Target, a cold shock domain-containing protein from Klebsiella pneumoniae: MKGTVKWFSQEKGYGFITAEGNQDYFFGVRDVIGAVLPATGSQVTFTPATGPKGPKAIEITILSQPEHTAPDNKIKCPHCARQIIPRLVTYKGESEKSLCPFCGGTIKDFTGTSI

Starting binder, an 81-residue helical miniprotein: SYFYYYYNYLKDNLKMFEELAETFMAEGDANALRALLAGADELEEELKNAAKQFGGSKKLKKMIKKIKKLIKKVMKFLKKL

Folding the sequences together gives this model.
Amino acid sequence: MKGTVKWFSQEKGYGFITAEGNQDYFFGVRDVIGAVLPATGSQVTFTPATGPKGPKAIEITILSQPEHTAPDNKIKCPHCARQIIPRLVTYKGESEKSLCPFCGGTIKDFTGTSI
Amino acid sequence: SYFYYYYNYLKDNLKMFEELAETFMAEGDANALRALLAGADELEEELKNAAKQFGGSKKLKKMIKKIKKLIKKVMKFLKKL
């Protein structure tokens, strides 16, 4: 099933997807497949599921990202303590990490490789 | 120290769900409210697990009451739509 991320907070680790027919689904970051995190406006595919209290999305795969991040995704940088929107670093269209735009410190490593 | 950061994380999530619920109710967005219920239920379960892990903290029990009240409020609102 295809949808658009209506809202997402990387800090809080959850968001909402709007699918065709104006149906909304709750999701958490743990249900996102791969190292890449969605943003508000991302196009995704997902498997609809029924939670005990309402609809949710699982097995979420990102089809496309918006050209820039949404303002509501600000976090506190653990390195410089500034309120920032993490910069996504990509390689050949795949996300590698996010970093602070002020100090350059790594916020999240998306490679999934344990050392 | 870990309890303090985790408690504040849960508290901030509860506040966000309360604010989203008020916004979606004001807009009459039933579909968004149904999705919100799914997230609120997961937060309730996380709060219950945290209360078990940290010895039944009164602060965590208060938050469980608040999220349960929010869920009931949203469900009642949806019945009226």

The site was a sheet bearing the target's Trp7, Tyr14, Phe16 and Phe26, bordered by Lys6, Lys12, Asp24, Lys53 and Lys56. All structures and binding effects here are predictions, not experimental findings. Mutated positions are the binder's, and the residues they contact are the target's. The parent is the best design so far.

## R34Q + G39A

In helix 2, Arg34 rested on Pro55 and Gly39 grazed Phe26. The mutant underperformed in silico and had no reliable pose. Shortening the arginine or crowding Phe26 could each have been responsible.

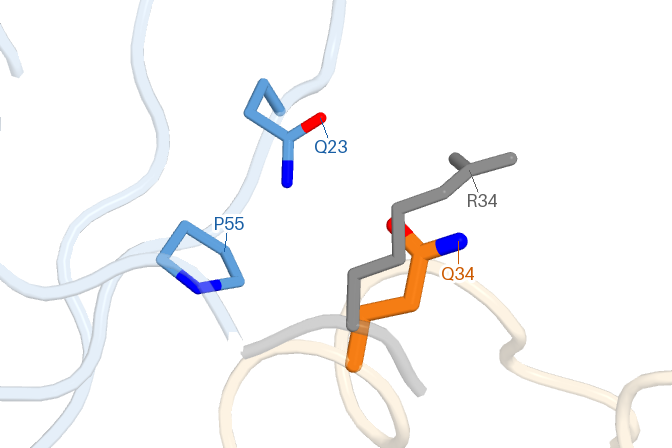
R34Q near target Gln23 and Pro55, with the old side chain gray, the new one orange and target residues blue. Dashes in these pictures mark polar contacts in a single prediction; the discussion ignores those that don't recur across predictions.

## M16F + E42D

Met16, in helix 1, lay against Trp7 and Lys12; Glu42, in helix 2, touched Phe26 and paired with Lys56. The score was essentially unchanged. The phenylalanine added Tyr14 and Pro101, while the shorter aspartate kept the salt bridge but lost Phe26, so the effects may have cancelled.

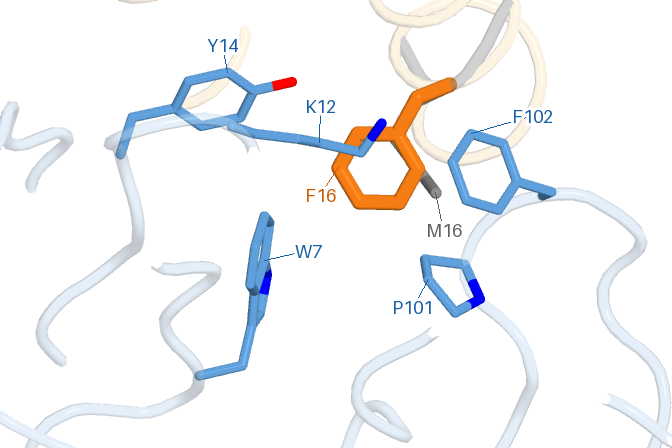
M16F with target Trp7, Lys12, Tyr14, Pro101 and Phe102.

## M16S + A35H

Met16 covered Trp7 and Lys12, and Ala35 in helix 2 nestled against Phe16, Asp24 and Tyr25. By the score, this mutant was far inferior. It had no dependable placement; histidine probably overfilled the alanine's space, and serine offered little to cover Trp7.

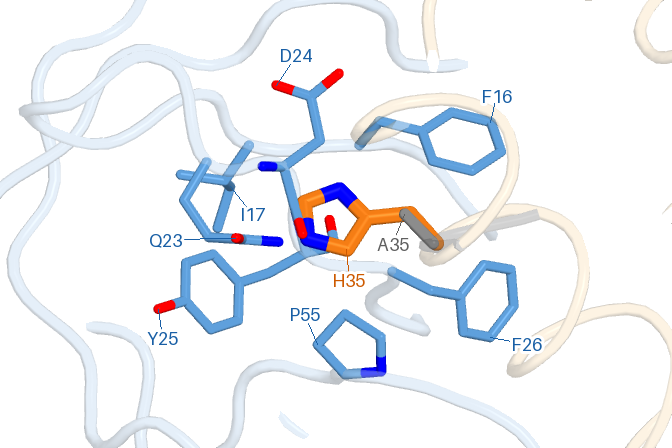
A35H with target Phe16, Asp24, Tyr25 and Phe26.

## F17W + D41S

Phe17 in helix 1 met Tyr14 and Phe26, and Asp41 in helix 2 formed a salt bridge with Lys53. The pair underperformed in silico. Tryptophan also reached Phe16, but serine touched Lys53 without the charge pairing, a loss that may have outweighed it.

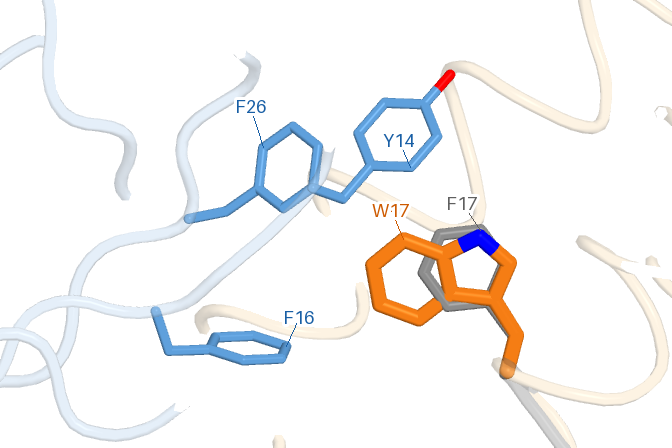
F17W with target Tyr14, Phe16 and Phe26.

## L20F + E27A

In helix 1, Leu20 leaned on Phe16, while Glu27 had no lasting contact. This mutant outperformed the parent in silico and replaced it. Phe20 spanned both Trp7 and Phe16, and Ala27 stayed clear of the target. A flat ring suits exposed aromatics, making L20F the likelier contributor.

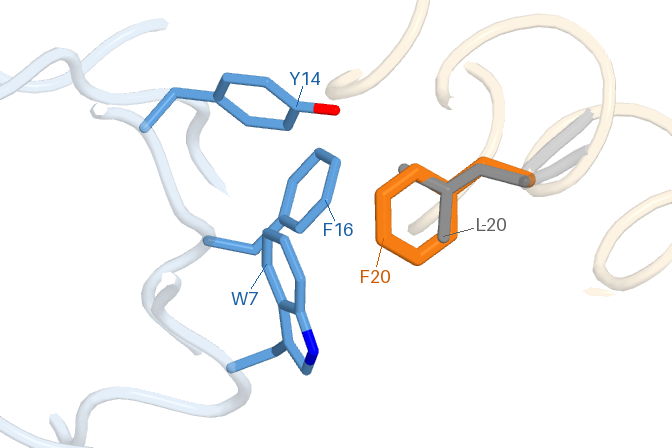
L20F with target Trp7, Tyr14 and Phe16.

## F20Y + E42G

Phe20 sat on Trp7 and Phe16, and Glu42 engaged Phe26 and Lys56. The result was far inferior by the score, with no trustworthy pose. Glycine removed a charge partner and may have loosened the helix, while tyrosine brought a hydroxyl to a nonpolar contact.

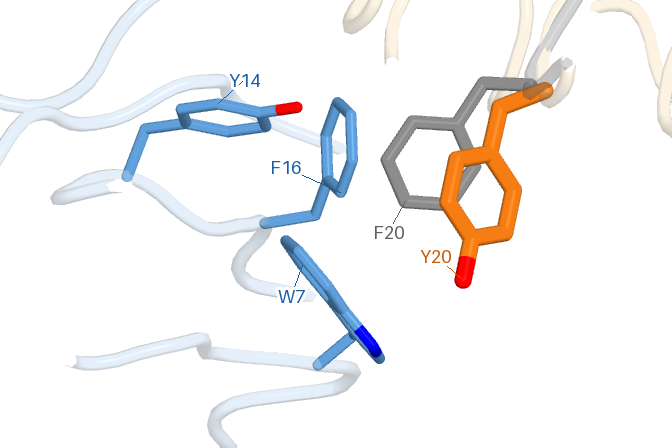
F20Y with target Trp7, Tyr14 and Phe16.

## M16G + A38L

Met16 contacted Trp7 and Lys12; Ala38, in helix 2, lay against Gly54. In silico the mutant underperformed badly, and its placement was uncertain. Leucine plausibly lacked room so near the target's backbone, and glycine gave up the methionine's packing.

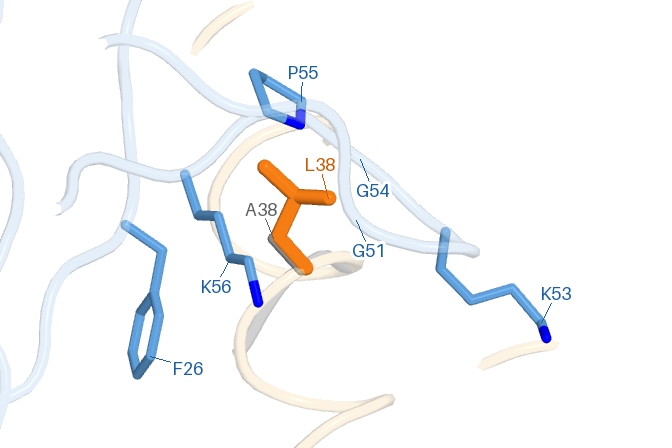
A38L with target Phe26, Lys53, Gly54, Pro55 and Lys56.

## N8L + F20Y

Asn8 in helix 1 made no stable contact, whereas Phe20 covered Trp7 and Phe16. The score put this mutant far below the parent, and no convincing pose emerged. With the other mutation away from the interface, suspicion fell on the shared F20Y, whose hydroxyl may have lacked room or a partner.

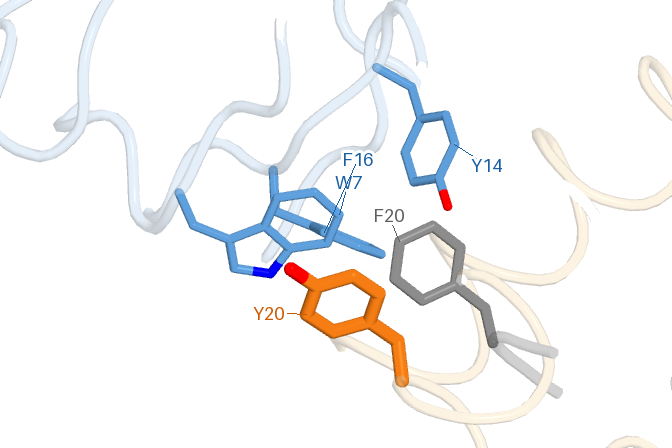
F20Y beside target Trp7, Tyr14 and Phe16.

## Y4A + D12E

In helix 1, Tyr4 had no regular partner and Asp12 only brushed Lys12. The mutant tied with the parent in silico. Ala4 stayed out of contact and the longer Glu12 formed a salt bridge with Lys12, perhaps too exposed to be worth much.

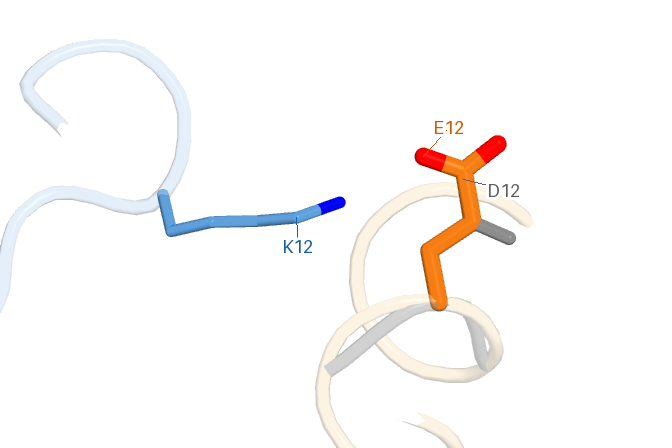
D12E with target Lys12.

## Y9F + F24W

Also in helix 1, Tyr9 skimmed Lys12 in this parent and Phe24 had no steady partner. Superior by the score, the mutant became the parent. Phe9 settled against Lys12, and the larger Trp24 reached Lys6 and Phe16. Either could have helped, since rings pack well on lysine's hydrocarbon stem.

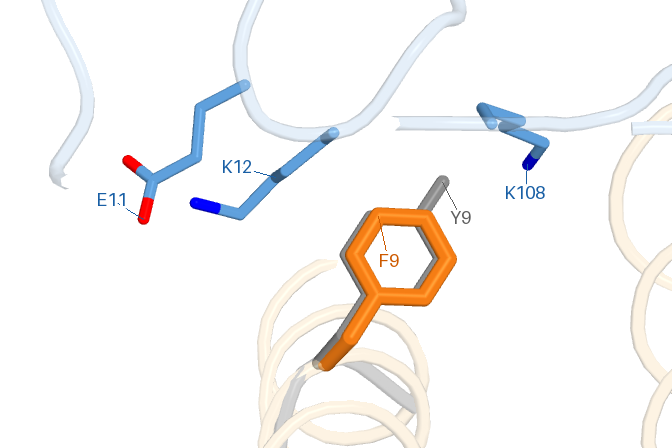
Y9F with target Glu11, Lys12 and Lys108.

## K62R + M75E

In helix 3, Lys62 was off the interface and Met75 touched Lys53. These mutations outperformed the parent in silico and were kept. Arg62 remained out of contact, while Glu75 formed a salt bridge with Lys53, a plausible source of the gain. Elsewhere, the binder's Leu43 met Ile115, although its Asp41 lost the bridge to Lys53 and its Ile71 lost contact with that lysine.

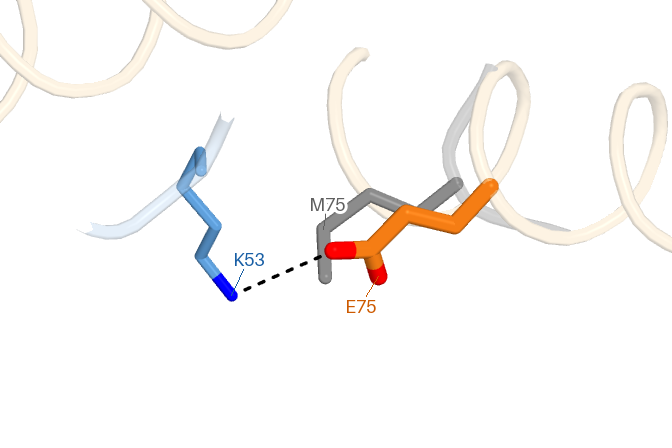
M75E with target Lys53.

## M16Q + Q53K

Met16 lay on Trp7 and Lys12, and the binder's Gln53, in helix 2, had no consistent contact. The score hardly moved, so the parent stayed. Gln16 kept both partners and the new lysine found none, suggesting that a polar chain of similar length could stand in for methionine.

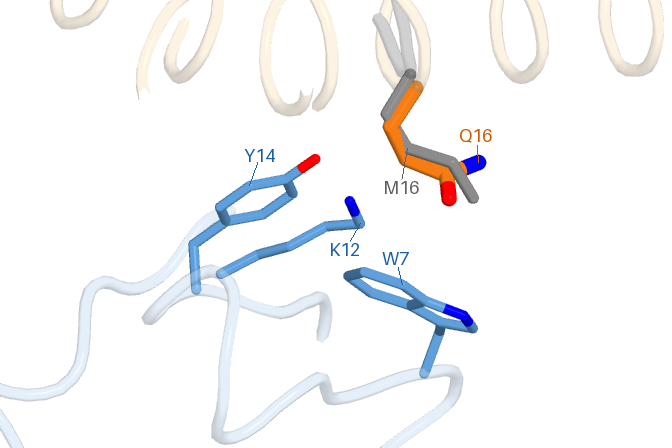
M16Q with target Trp7, Lys12 and Tyr14.

## M16Q + A40M

Met16 still touched Trp7 and Lys12, while Ala40 in helix 2 was not a contact residue. This combination proved superior by the score and was carried forward. Gln16 held the same partners and Met40 gained none, but the binder's Glu46 paired with Lys108 and its Ile71 returned to Lys53. Since M16Q had appeared in a neutral mutant, Met40 may have helped indirectly; its own contacts offered no explanation.

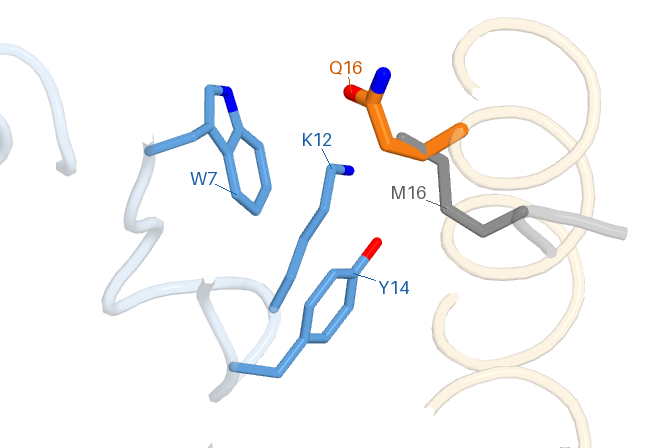
M16Q beside target Trp7, Lys12 and Tyr14.

## A35W + L43V

In helix 2, Ala35 fitted against Phe16, Asp24 and Tyr25, and Leu43 lightly touched Ile115. The mutant underperformed by a wide margin in silico and could not be placed reliably. As with histidine, bulk at position 35 probably pushed the helix off the sheet.

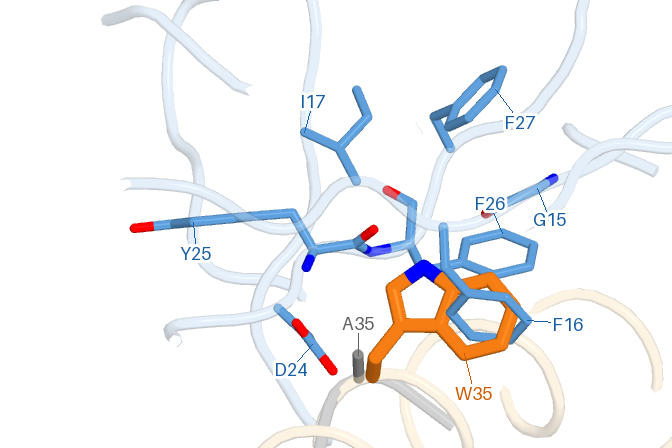
A35W with target Phe16, Asp24, Tyr25 and Phe26.

## Q16M + F20L

Gln16 contacted Trp7 and Lys12, and Phe20 contacted Trp7 and Phe16. Restoring the starting residues was inferior by the score. Methionine kept the same partners, but leucine lost Trp7, supporting the case for a ring at position 20. The binder's Leu36 also gained Phe16, and its Arg34 left Pro55.

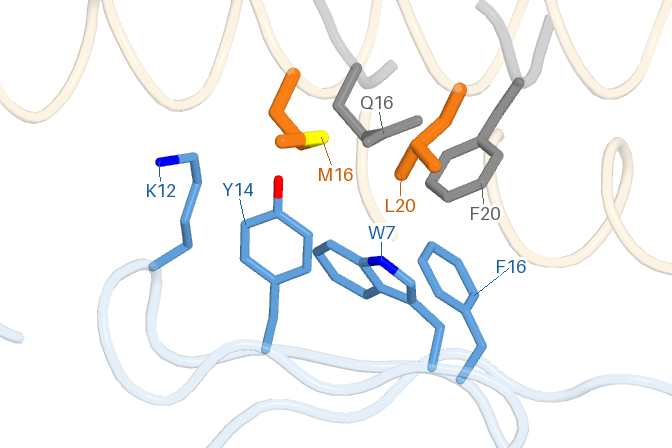
Q16M + F20L with target Trp7, Lys12, Tyr14 and Phe16.

## Y6W + R34Q

Tyr6 in helix 1 hydrogen-bonded to Lys108, and Arg34 rested on Pro55. The parent outperformed this mutant in silico. Gln34 retained Pro55, but Trp6 traded the hydrogen bond for contact with Thr113, and the binder's Glu46 lost its bridge to Lys108. Leaving that lysine unpaired was a likely cost, though both R34Q mutants had fared poorly.

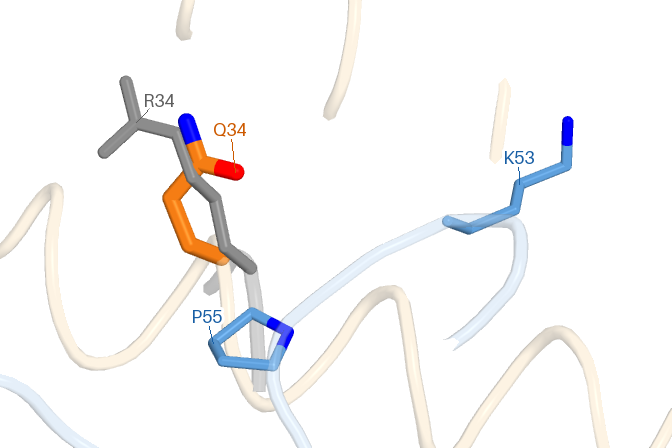
R34Q with target Lys53 and Pro55.

## R34Y + A35L

Arg34 lay on Pro55, next to Ala35 on Phe16, Asp24 and Tyr25. By the score the mutant was greatly inferior, and it lacked a credible pose. Leucine, like the other large residues at position 35, probably did not fit, though tyrosine may have contributed.

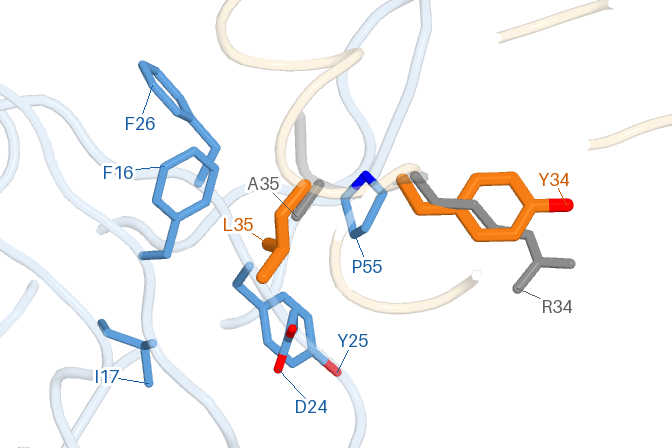
R34Y + A35L with target Phe16, Asp24, Tyr25, Phe26 and Pro55.

## F17M + E46R

Phe17 touched Tyr14 and Ile115, while Glu46 in helix 2 paired with Lys108 and touched Thr113. The mutant ran level in silico and was not adopted. Met17 kept only Tyr14, Arg46 came near the like-charged Arg30, and the binder's Tyr5 and Phe9 lost Pro78 and Lys108, respectively. The contacts did not explain why this cost so little.

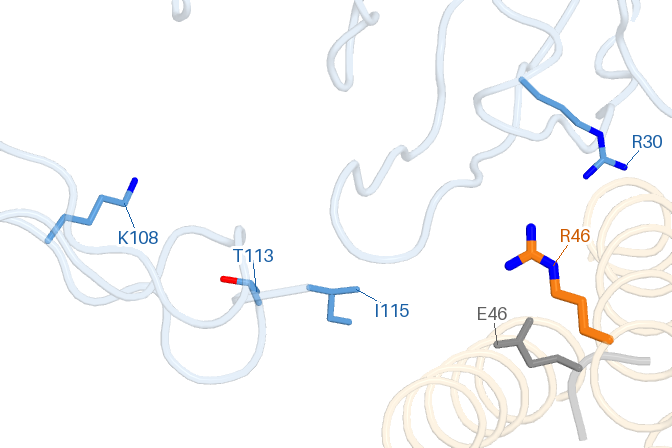
E46R with target Arg30, Lys108, Thr113 and Ile115.

## The resulting design

The best design carried Y9F + M16Q + L20F + F24W + E27A + A40M + K62R + M75E. It was far superior to the start by the score, with a confidently predicted interface.

Final binder: SYFYYYYNFLKDNLKQFEEFAETWMAAGDANALRALLAGMDELEEELKNAAKQFGGSKKLKRMIKKIKKLIKKVEKFLKKL

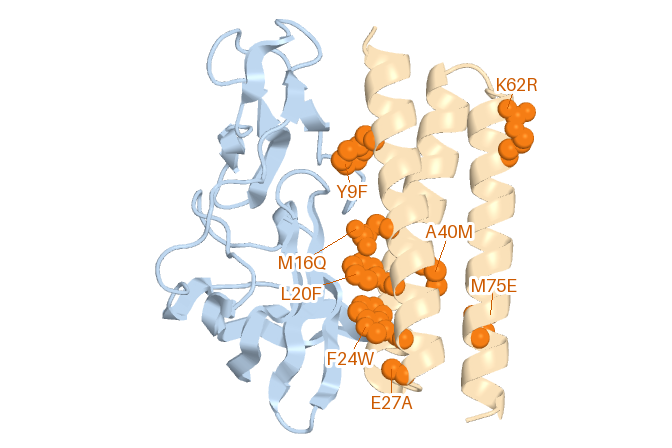
The final complex, with the target pale blue, the binder pale orange and side chains that differ from the start as orange spheres.

The predictions favored a binder that covered the target's aromatic face with rings: Phe20 over Trp7 and Phe16, Trp24 over Lys6 and Phe16, and Phe9 against Lys12, Lys108 and Ile115. Position 16 accepted methionine, glutamine or phenylalanine beside Trp7. Helix 2 appeared to need small residues, Ala35 and Ala38, where it ran close to the target, with Arg34 retained on Pro55.

Around that core, the favored design paired acids with target lysines: Asp29 with Lys6, Glu42 with Lys56, Glu75 with Lys53 and, more dispensably, Glu46 with Lys108, which Tyr6 also hydrogen-bonded. The predictions argued against bulk at 35 or 38, tyrosine at 20, serine or glycine at 16, and removing the acid at 42. Each was tested only alongside another mutation, so the warnings seen repeatedly, at positions 35 and 20, are the firmest.